# Reading an antibody interface on a DUF4333 protein

A glutamate projects from a helix of the target, a DUF4333 domain-containing protein from Mycobacteriaceae, and meets an arginine and a serine of the starting antibody Fv. Every structure and binding effect described here is inferred by computation rather than observed.

Target sequence: MVSGGLSVASLALHAGIAQAQAPTVIPEAAAQTIVDVVSESTGFVPTDVECPSGVDAVVGQQFECAVTGPEGPYTAYMQISKVDGTYVEYQITTRRD

Starting design: VH: QVQLVQSGAEVKKPGASVKVSCKASGYTFTDYNINWVRQATGQGLEWMGGMIVSSGITGYAQKFQGRVTMTTNTAISTAYMELSSLRSEDTAVYYCVRAEPLEFLNTNSKLFDPWGQGTLVTVSS VL: QSVLTQPPSASGTPGQRVTISCSGSSSNIGSGTVSWYQQLPGTAPKLLIYSNSKRASGVPDRFSGSKSGTSASLAIGGLQSEDEADYYCAAFDYSLDNDRVFGGGTRLTVL

The predicted pose of the binder on its target:
């Protein structure tokens, strides 16, 4: 499994160089980050995490992921705090739905 | 000041059980999770499991499933870990650890991770 | 036996940079993120690094973490005498039903 949430090369493979799209967050990588941070911070591993596709990988970008925890559904509010090549860091807050 | 104060050292024979207590102060006990970790002498740390104090929901590490029970008495802000069928390899320092609640996790604020002082449990024949 | 492998000891002199390795597998480090704990003599462990490279609150910039493949590294730059401690890596392991697994620890001596 590859760490980091940035996926640049897949879009560039099929488009001309002048038409490359902005990099987007890989949803599965963002989800894994939530699993790891939540597990470390709370001691409970979420049973499911789903994040949206198509999120631009830029500092300050916000998005939400659905989290299934031991007491039911939660929302993780994500904000990108760092982008370093293909590596993305997040600030994360969670609330019970 | 946030504190977790654990019960004193115990010496047990193989086959016995031990119950370690962890008294919390300086915060609202039911607002947080409590986790338990152990460390054998000269060895790495080993996660045992945890509890959501407000709901009583527990999760145990696979290695300890069937031998560990985690409970609380919220009236006195105290968590307990009981380990049964003790063996010599259970000799370790046992720690309680406060953990963030999933409902209000916030990586933007200063994270607290206070640990109890540890309880030595020695299992000898 | 620890699921994650660390060297049992490391040493350096004040001001040096020291690295501590942590070797795992595809079911743990390769699939997730790594945390590091510092344990000063006679004290409980303290979270140092989480999410591969993010420093916990109050941890100086001279501590850094990284991950590559199934291995991770903790680097301590500008080594100081108070850095003498045991250091543990940690990860979750999917083959152990998402149990948390730790390395055996590295005792860092500051000469």
């Amino acid at each position: 499994m590859v760490s980091g949430g940035l996926s640049v090369a897949s879009l560039a493979l099929h488009a001309g160089i002048a038409q490359a799209q902005a990099p987007t967050v890989i949803p599965e990588a963002a989800a894994q980050t939530i699993v790891d941070v939540v597990s470390e911070s709370t001691g409970f591993v979420p049973t499911d995490v789903e994040c949206p596709s198509g999120v631009d990988a830029v500092v300050g970008q916000q998005f939400e992921c659905a989290v299934t925890g031991p007491e039911g559904p939660y929302t993780a509010y994500m904000q990108i705090s760092k982008v370093d090549g293909t590596y993305v860091e997040y600030q994360i807050t969670t609330r019970r739905d | 000041q946030v504190q977790l104060v654990q019960s004193g050292a115990e010496v047990k024979k193989p086959g016995a059980s031990v119950k370690v207590s962890c008294k919390a102060s300086g915060y609202t006990f039911t607002d947080y999770n409590i986790n338990w970790v152990r460390q054998a002498t000269g060895q790495g740390l080993e996660w045992m499991g945890g509890m959501i104090v407000s709901s009583g929901i527990t999760g145990y590490a696979q290695k300890f499933q069937g031998r560990v029970t985690m409970t609380t008495n919220t009236a006195i802000s105290t968590a307990y870990m009981e380990l049964s069928s003790l063996r010599s390899e259970d000799t370790a320092v046992y720690y309680c650890v406060r953990a963030e609640p999933l409902e209000f996790l916030n990586t933007n604020s200063k994270l607290f991770d206070p640990w109890g002082q540890g309880t030595l449990v020695t299992v000898s024949s | 036996q620890s699921v994650l492998t660390q060297p049992p000891s490391a040493s350096g002199t004040p001001g040096q940079r020291v690295t501590i390795s942590c070797s795992g597998s595809s079911s743990n480090i390769g699939s997730g993120t790594v945390s590091w704990y510092q344990q000063l003599p006679g004290t409980a462990p303290k979270l140092l690094i989480y999410s591969n490279s993010k420093r916990a609150s109050g941890v100086p910039d001279r501590f850094s973490g990284s991950k590559s493949g199934t291995s991770a590294s903790l680097a301590i730059g500008g080594l100081q005498s108070e850095d003498e401690a045991d250091y543990y890596c940690a990860a979750f392991d999917y083959s152990l039903d998402n149990d948390r697994v730790f390395g055996g620890g590295t005792r860092l001596t500051v000469l």

Numbering runs sequentially along each chain, without an antibody scheme. Binder residues are marked heavy or light, and unmarked residues belong to the target.

The glutamate is E40, and the light chain lies along its helix. Heavy CDR-H2 covers the loop residues F44, P70 and E71, while CDR-H3 reaches from the helix to the strand spanning Q91 to R96. Each step is compared with the baseline, the best design so far.

## The loop patch and the helix

Step 1 makes heavy I52V, under which interaction with the target is predicted to be disfavoured. The isoleucine rests against F44, P70 and E71. Valine is one carbon smaller and may cover them less well in this design, but the variant has no reliable pose to confirm that.

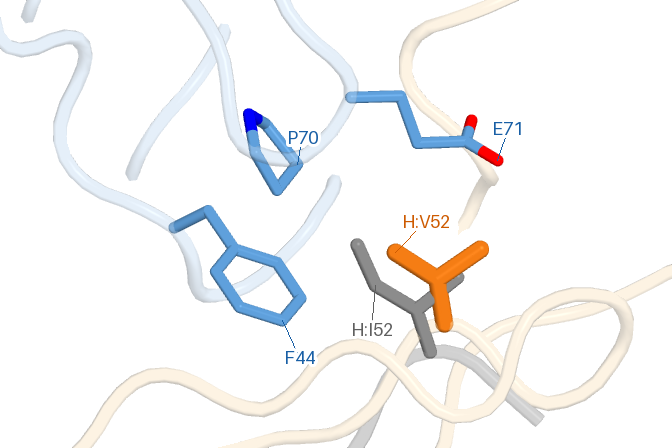
Heavy I52V is shown with the old side chain in gray, the new one in orange, and target F44, P70 and E71 in blue. Here and below, any dashes link polar atoms that lie close in one sampled model; the text follows the consensus of the predictions, so the two can differ.

Step 2 pairs light S51Y with light F92W, and in their presence predicted binding appears enhanced. Light Y51 reaches V37 and hydrogen-bonds to S41, where serine had no lasting contact. Light W92 keeps the packing against S39 and V45, adds E40 and G43, and donates a hydrogen bond to the S39 backbone, which phenylalanine cannot do. Both rings combine surface with a polar group, and either may explain the gain. The pair enters the baseline.

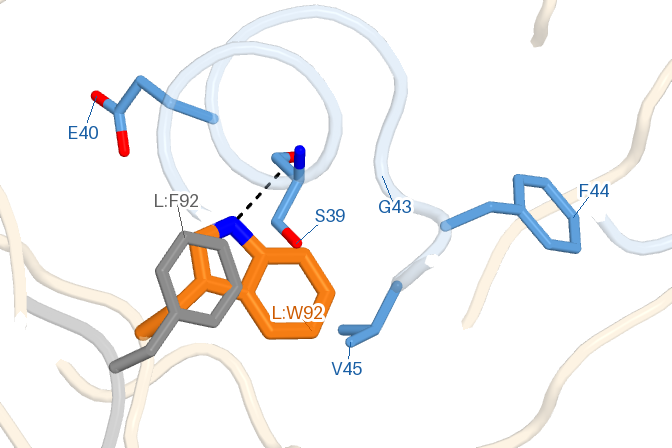
Light F92W is shown with target S39, E40, G43, F44 and V45.

Step 3 puts heavy G50Q in place, and the binder is predicted to underperform the baseline by far. The glycine only grazes F44, and the variant cannot be placed with confidence. There may simply be no room for glutamine here.

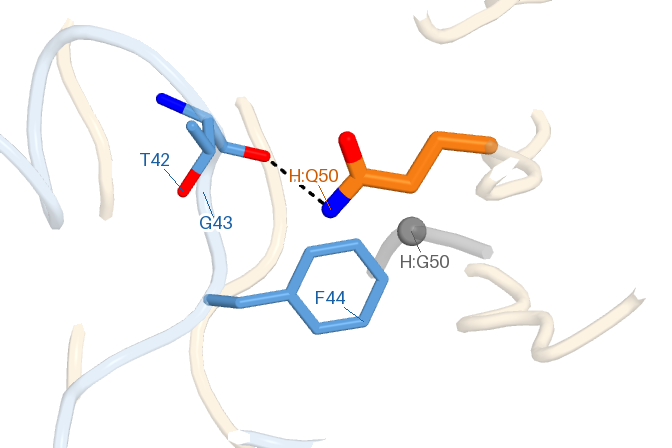
Heavy G50Q is shown with target T42, G43 and F44.

## Along the strand

Step 4 combines heavy E103T, F104V and L105K with light T33S, and interaction is expected to be strongly disfavoured. In the baseline, heavy E103 and F104 lie against R95, heavy L105 contacts V37, V38, S41 and T94, and light T33 hydrogen-bonds to D36. No trustworthy pose remains. Placing lysine's charge among valines is a plausible cost, though the four effects cannot be separated.

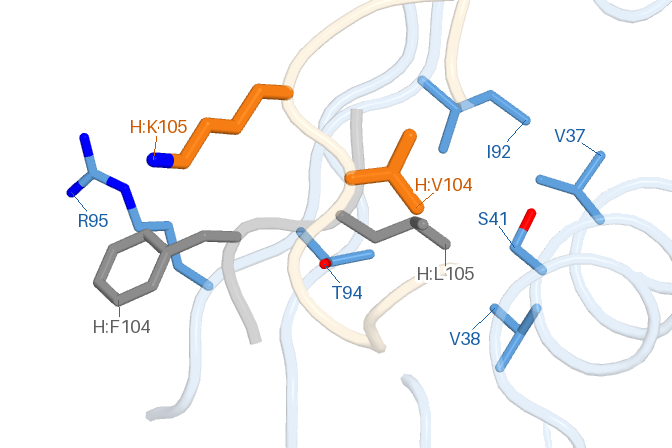
Heavy L105K and F104V are overlaid on the earlier pose near target V37, V38, T94 and R95.

Step 5 introduces heavy N106W, and modelled binding appears greatly diminished. The asparagine sits against T93, whereas the variant finds no convincing pose. The bulky indole probably fits poorly beside the strand.

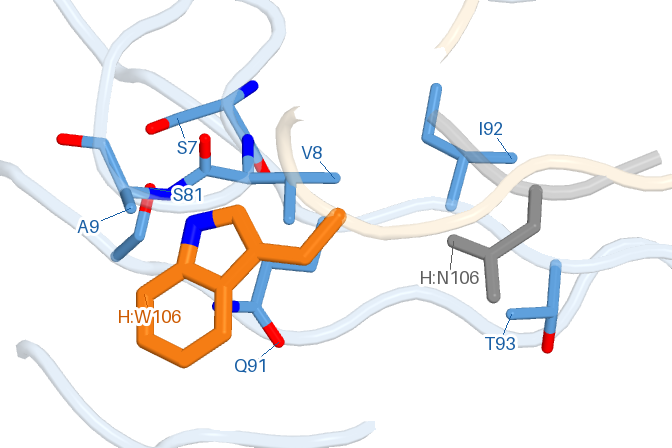
Heavy N106W is overlaid on the earlier pose near target Q91, I92 and T93.

## Aromatic rings on the helix

With light Y94R in step 6, the binder is predicted to underperform the baseline. The tyrosine touches V35, S39 and V45 and hydrogen-bonds to D36. Arginine forms a salt bridge with D36, but the packing disappears, the pose moves, and light T33 loses a hydrogen bond to D36. The charge pair seems not to repay the loss of the ring.

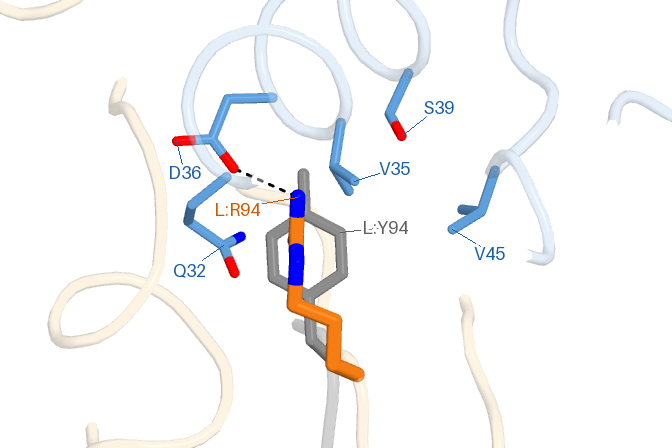
Light Y94R is shown with target V35, D36, S39 and V45.

Step 7 joins heavy E103Y to light Y94F, and interaction is predicted to be strongly disfavoured. Heavy E103 lies against R95 and R96, so tyrosine removes an acid beside two bases. Light F94 lacks the hydroxyl that can bond to D36. Either loss could matter, and there is no dependable pose to consult.

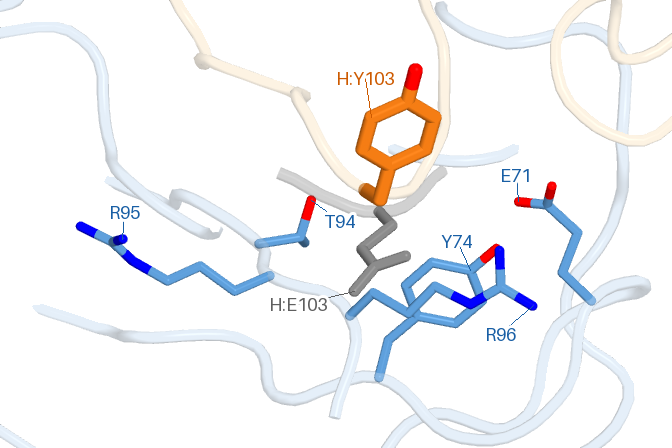
Heavy E103Y is shown with target E71, Y74, R95 and R96.

In the presence of light W92Y, step 8, computed binding appears sharply diminished. Tyrosine keeps the bond to the S39 backbone and most of the packing, giving up G43. However, the binder shifts, breaking the light R100 salt bridge to E40, a light T33 bond to D36 and the light Y94 contact with S39. The larger indole may hold these neighbours in register.

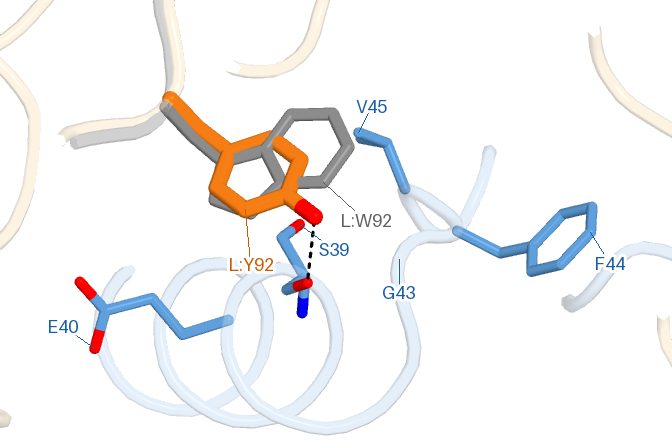
Light W92Y is shown with target S39, E40, G43 and V45.

Step 9 installs heavy I52D and light Y51F, and the binder is expected to fall short of the baseline. Heavy D52 retains F44 but loses P70 and E71, perhaps because an acid suits neither a proline nor another acid. Light F51 touches V37 and E40 but has no hydroxyl for S41. Both substitutions could contribute.

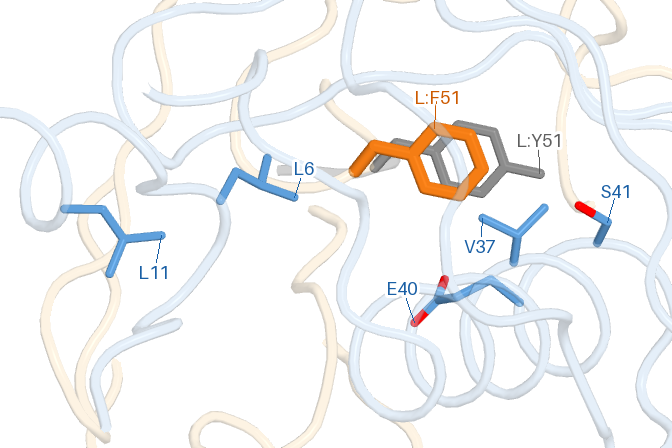
Light Y51F is shown with target V37, E40 and S41.

## CDR-H3 and its neighbours, between helix and strand

Step 10 makes heavy N106D, under which interaction is predicted to be favoured. Aspartate, close to asparagine in size, still rests on T93. The pose adjusts: heavy L102 trades T42 and P70 for packing against T94, and heavy E103 gives up packing against R96 and approaches the like-charged E71. These contacts do not clearly explain the gain. Heavy D106 joins the baseline.

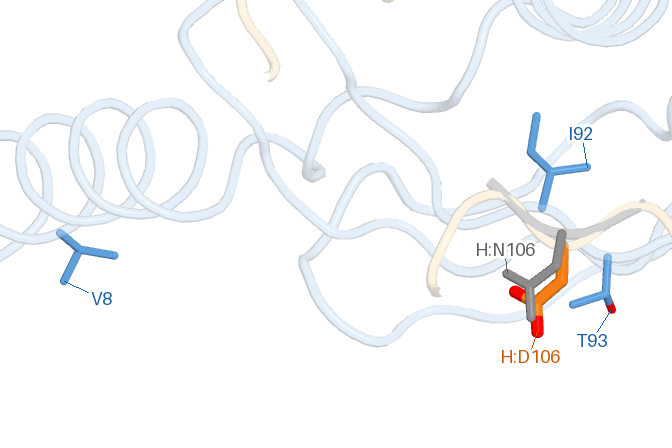
Heavy N106D is shown with target V8, I92 and T93.

Step 11 brings heavy E103D and light Y51S, and predicted binding appears much diminished. Heavy E103 now touches Y74 and forms a salt bridge with R96, while light Y51 contacts V37, E40 and S41. Both replacements are shorter, which may loosen strand and helix contacts together, although the variant's pose is unresolved.

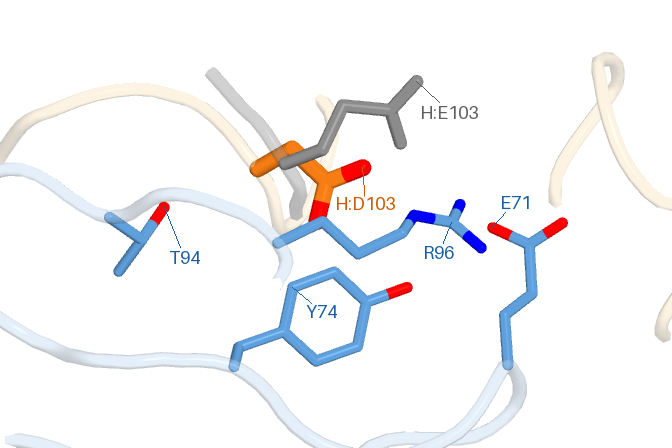
Heavy E103D is overlaid on the earlier pose near target E71, Y74, T94 and R96.

With heavy A99Y and light N98K in step 12, the binder is predicted to roughly match the baseline. Heavy Y99 extends alanine's contact with T42 to E40, S41 and G43, and light K98 stays on V45. Other contacts form, including a heavy N108 bond to Q91, but heavy L105 leaves S41. The extra contact brings no clear benefit, and neither substitution is kept.

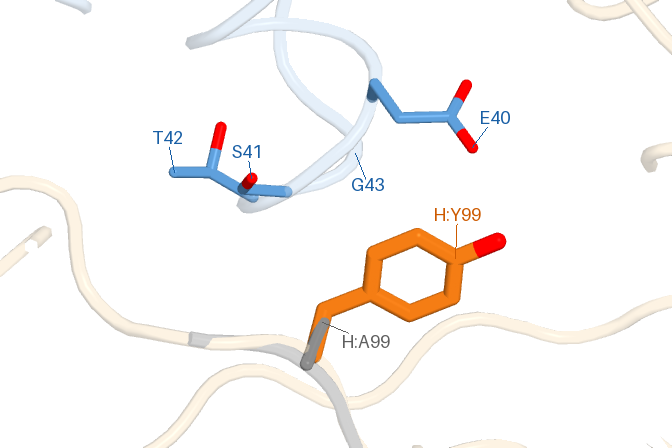
Heavy A99Y is shown with target E40, S41, T42 and G43.

Step 13 combines light S31G and light Y51S, and interaction is expected to be disfavoured. Light G31 loses the backbone hydrogen bond to Q32. Light S51 bonds to E40 but abandons V37 and S41, while heavy L105 loses S41 and light T33 loses a bond to D36. The new polar contacts apparently cannot offset thinner coverage of the helix.

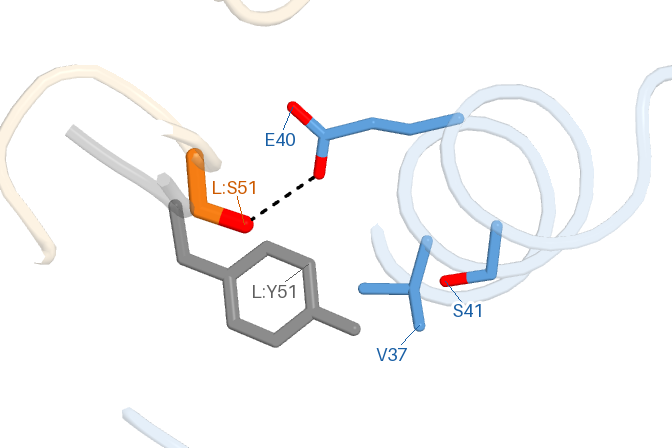
Light Y51S is shown with target V37, E40 and S41.

Step 14 introduces heavy L102F and E103D, and modelled binding appears greatly diminished. Heavy L102 nestles among V38, Y74 and T94, where a rigid ring may be awkward, and the shorter acid may miss the R96 salt bridge. With no credible pose, both remain guesses.

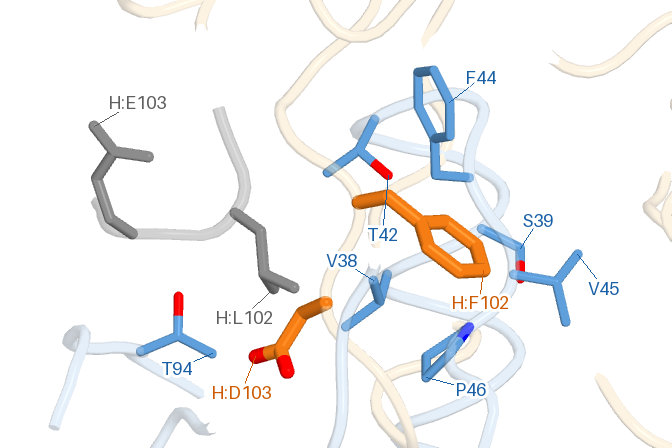
Heavy L102F and E103D are overlaid on the earlier pose near target V38, T42, F44 and T94.

Step 15 carries heavy M51W, L102W and E103Q with light S35N, and the binder is predicted to fall far below the baseline. Heavy W51 still only brushes F44, and light N35 keeps a bond to E40. Heavy W102 spreads widely, reaching F44, P46, V67 and P70, while heavy Q103 touches R96 without a salt bridge. The pose moves, costing bonds from heavy T107 to I92 and light T33 to D36. Heavy W102 may gain its surface by displacing the rest of the interface.

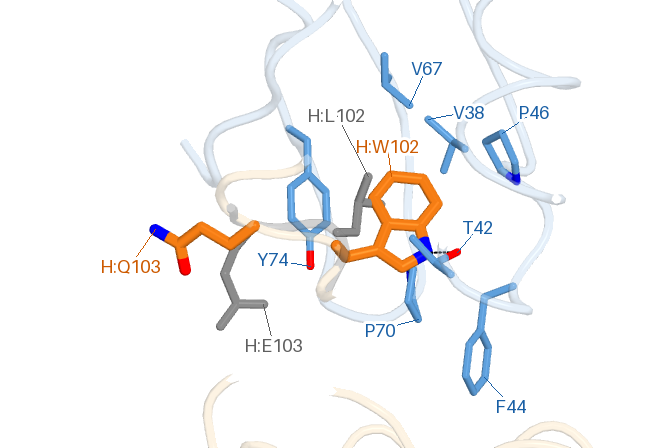
Heavy L102W and E103Q are shown with target V38, T42, F44, V67, P70 and Y74.

Step 16 makes heavy I52V, A99Y, E103D and D113R, and interaction is predicted to be favoured. Heavy D113 had no stable contact, but arginine forms a salt bridge with E40 and a hydrogen bond to its backbone. Heavy V52 keeps isoleucine's partners, heavy Y99 covers T42 and G43, and heavy D103 exchanges the R96 salt bridge for a bond to its backbone, no longer crowding E71. Heavy S54 gains a bond to E71 and heavy F104 one to T94, while light S35 releases E40.

All four substitutions are kept. Heavy R113 is a tempting explanation, since the other three have appeared in steps that brought no gain, but no variant isolates it.

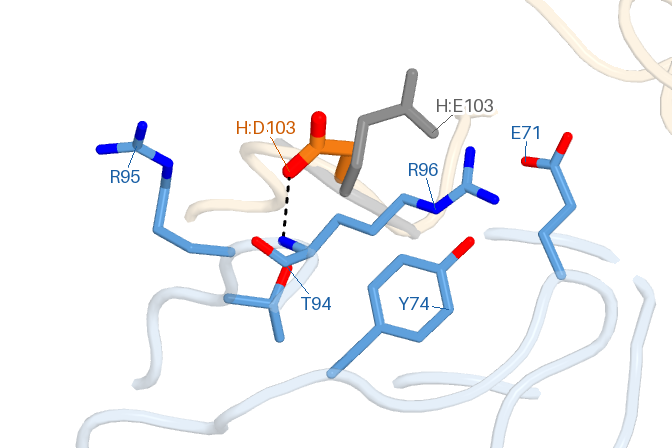
Heavy E103D is shown with target E71, Y74, T94, R95 and R96.

## The whole interface

The design from step 16 is the best overall and is predicted to bind far better than the start. It carries heavy I52V, A99Y, E103D, N106D and D113R, with light S51Y and F92W.

Final design: VH: QVQLVQSGAEVKKPGASVKVSCKASGYTFTDYNINWVRQATGQGLEWMGGMVVSSGITGYAQKFQGRVTMTTNTAISTAYMELSSLRSEDTAVYYCVRYEPLDFLDTNSKLFRPWGQGTLVTVSS VL: QSVLTQPPSASGTPGQRVTISCSGSSSNIGSGTVSWYQQLPGTAPKLLIYYNSKRASGVPDRFSGSKSGTSASLAIGGLQSEDEADYYCAAWDYSLDNDRVFGGGTRLTVL

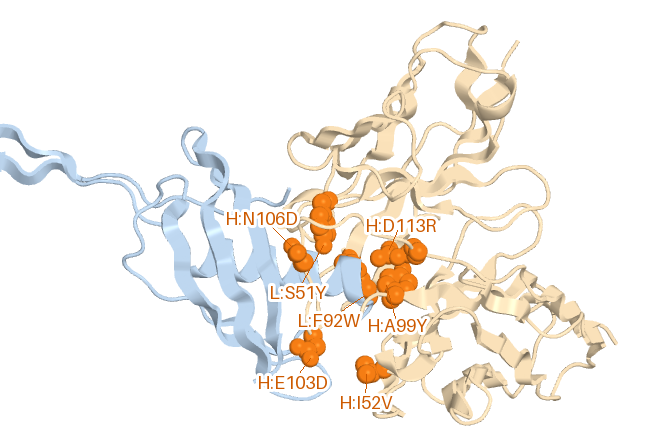
The final complex is shown with the target in pale blue, the binder in pale orange, and side chains that differ from the start as orange spheres.

On the helix, the predictions favour aromatic side chains that also hydrogen-bond: light Y51 at S41, light W92 at S39 and light Y94 at D36. They favour keeping light T33 bonded to D36, and the best design flanks E40 with two arginines, light R100 and heavy R113.

Along the strand, they favour backbone pairing through heavy F104, L105 and T107, with leucines at heavy 102 and 105 against V38 and acids at heavy 103 and 106. Over F44 and P70, they favour a branched hydrophobic residue at heavy 52. Several of these preferences rest on combined substitutions, and the best side-chain length at heavy 52 and 103 may depend on the rest of the design.

The predictions argue against glutamine at heavy 50, large rings at heavy 102 or 106, and charges in place of hydrophobic packing. Above all, they discourage gaining a local contact at the price of bonds elsewhere along the helix and strand.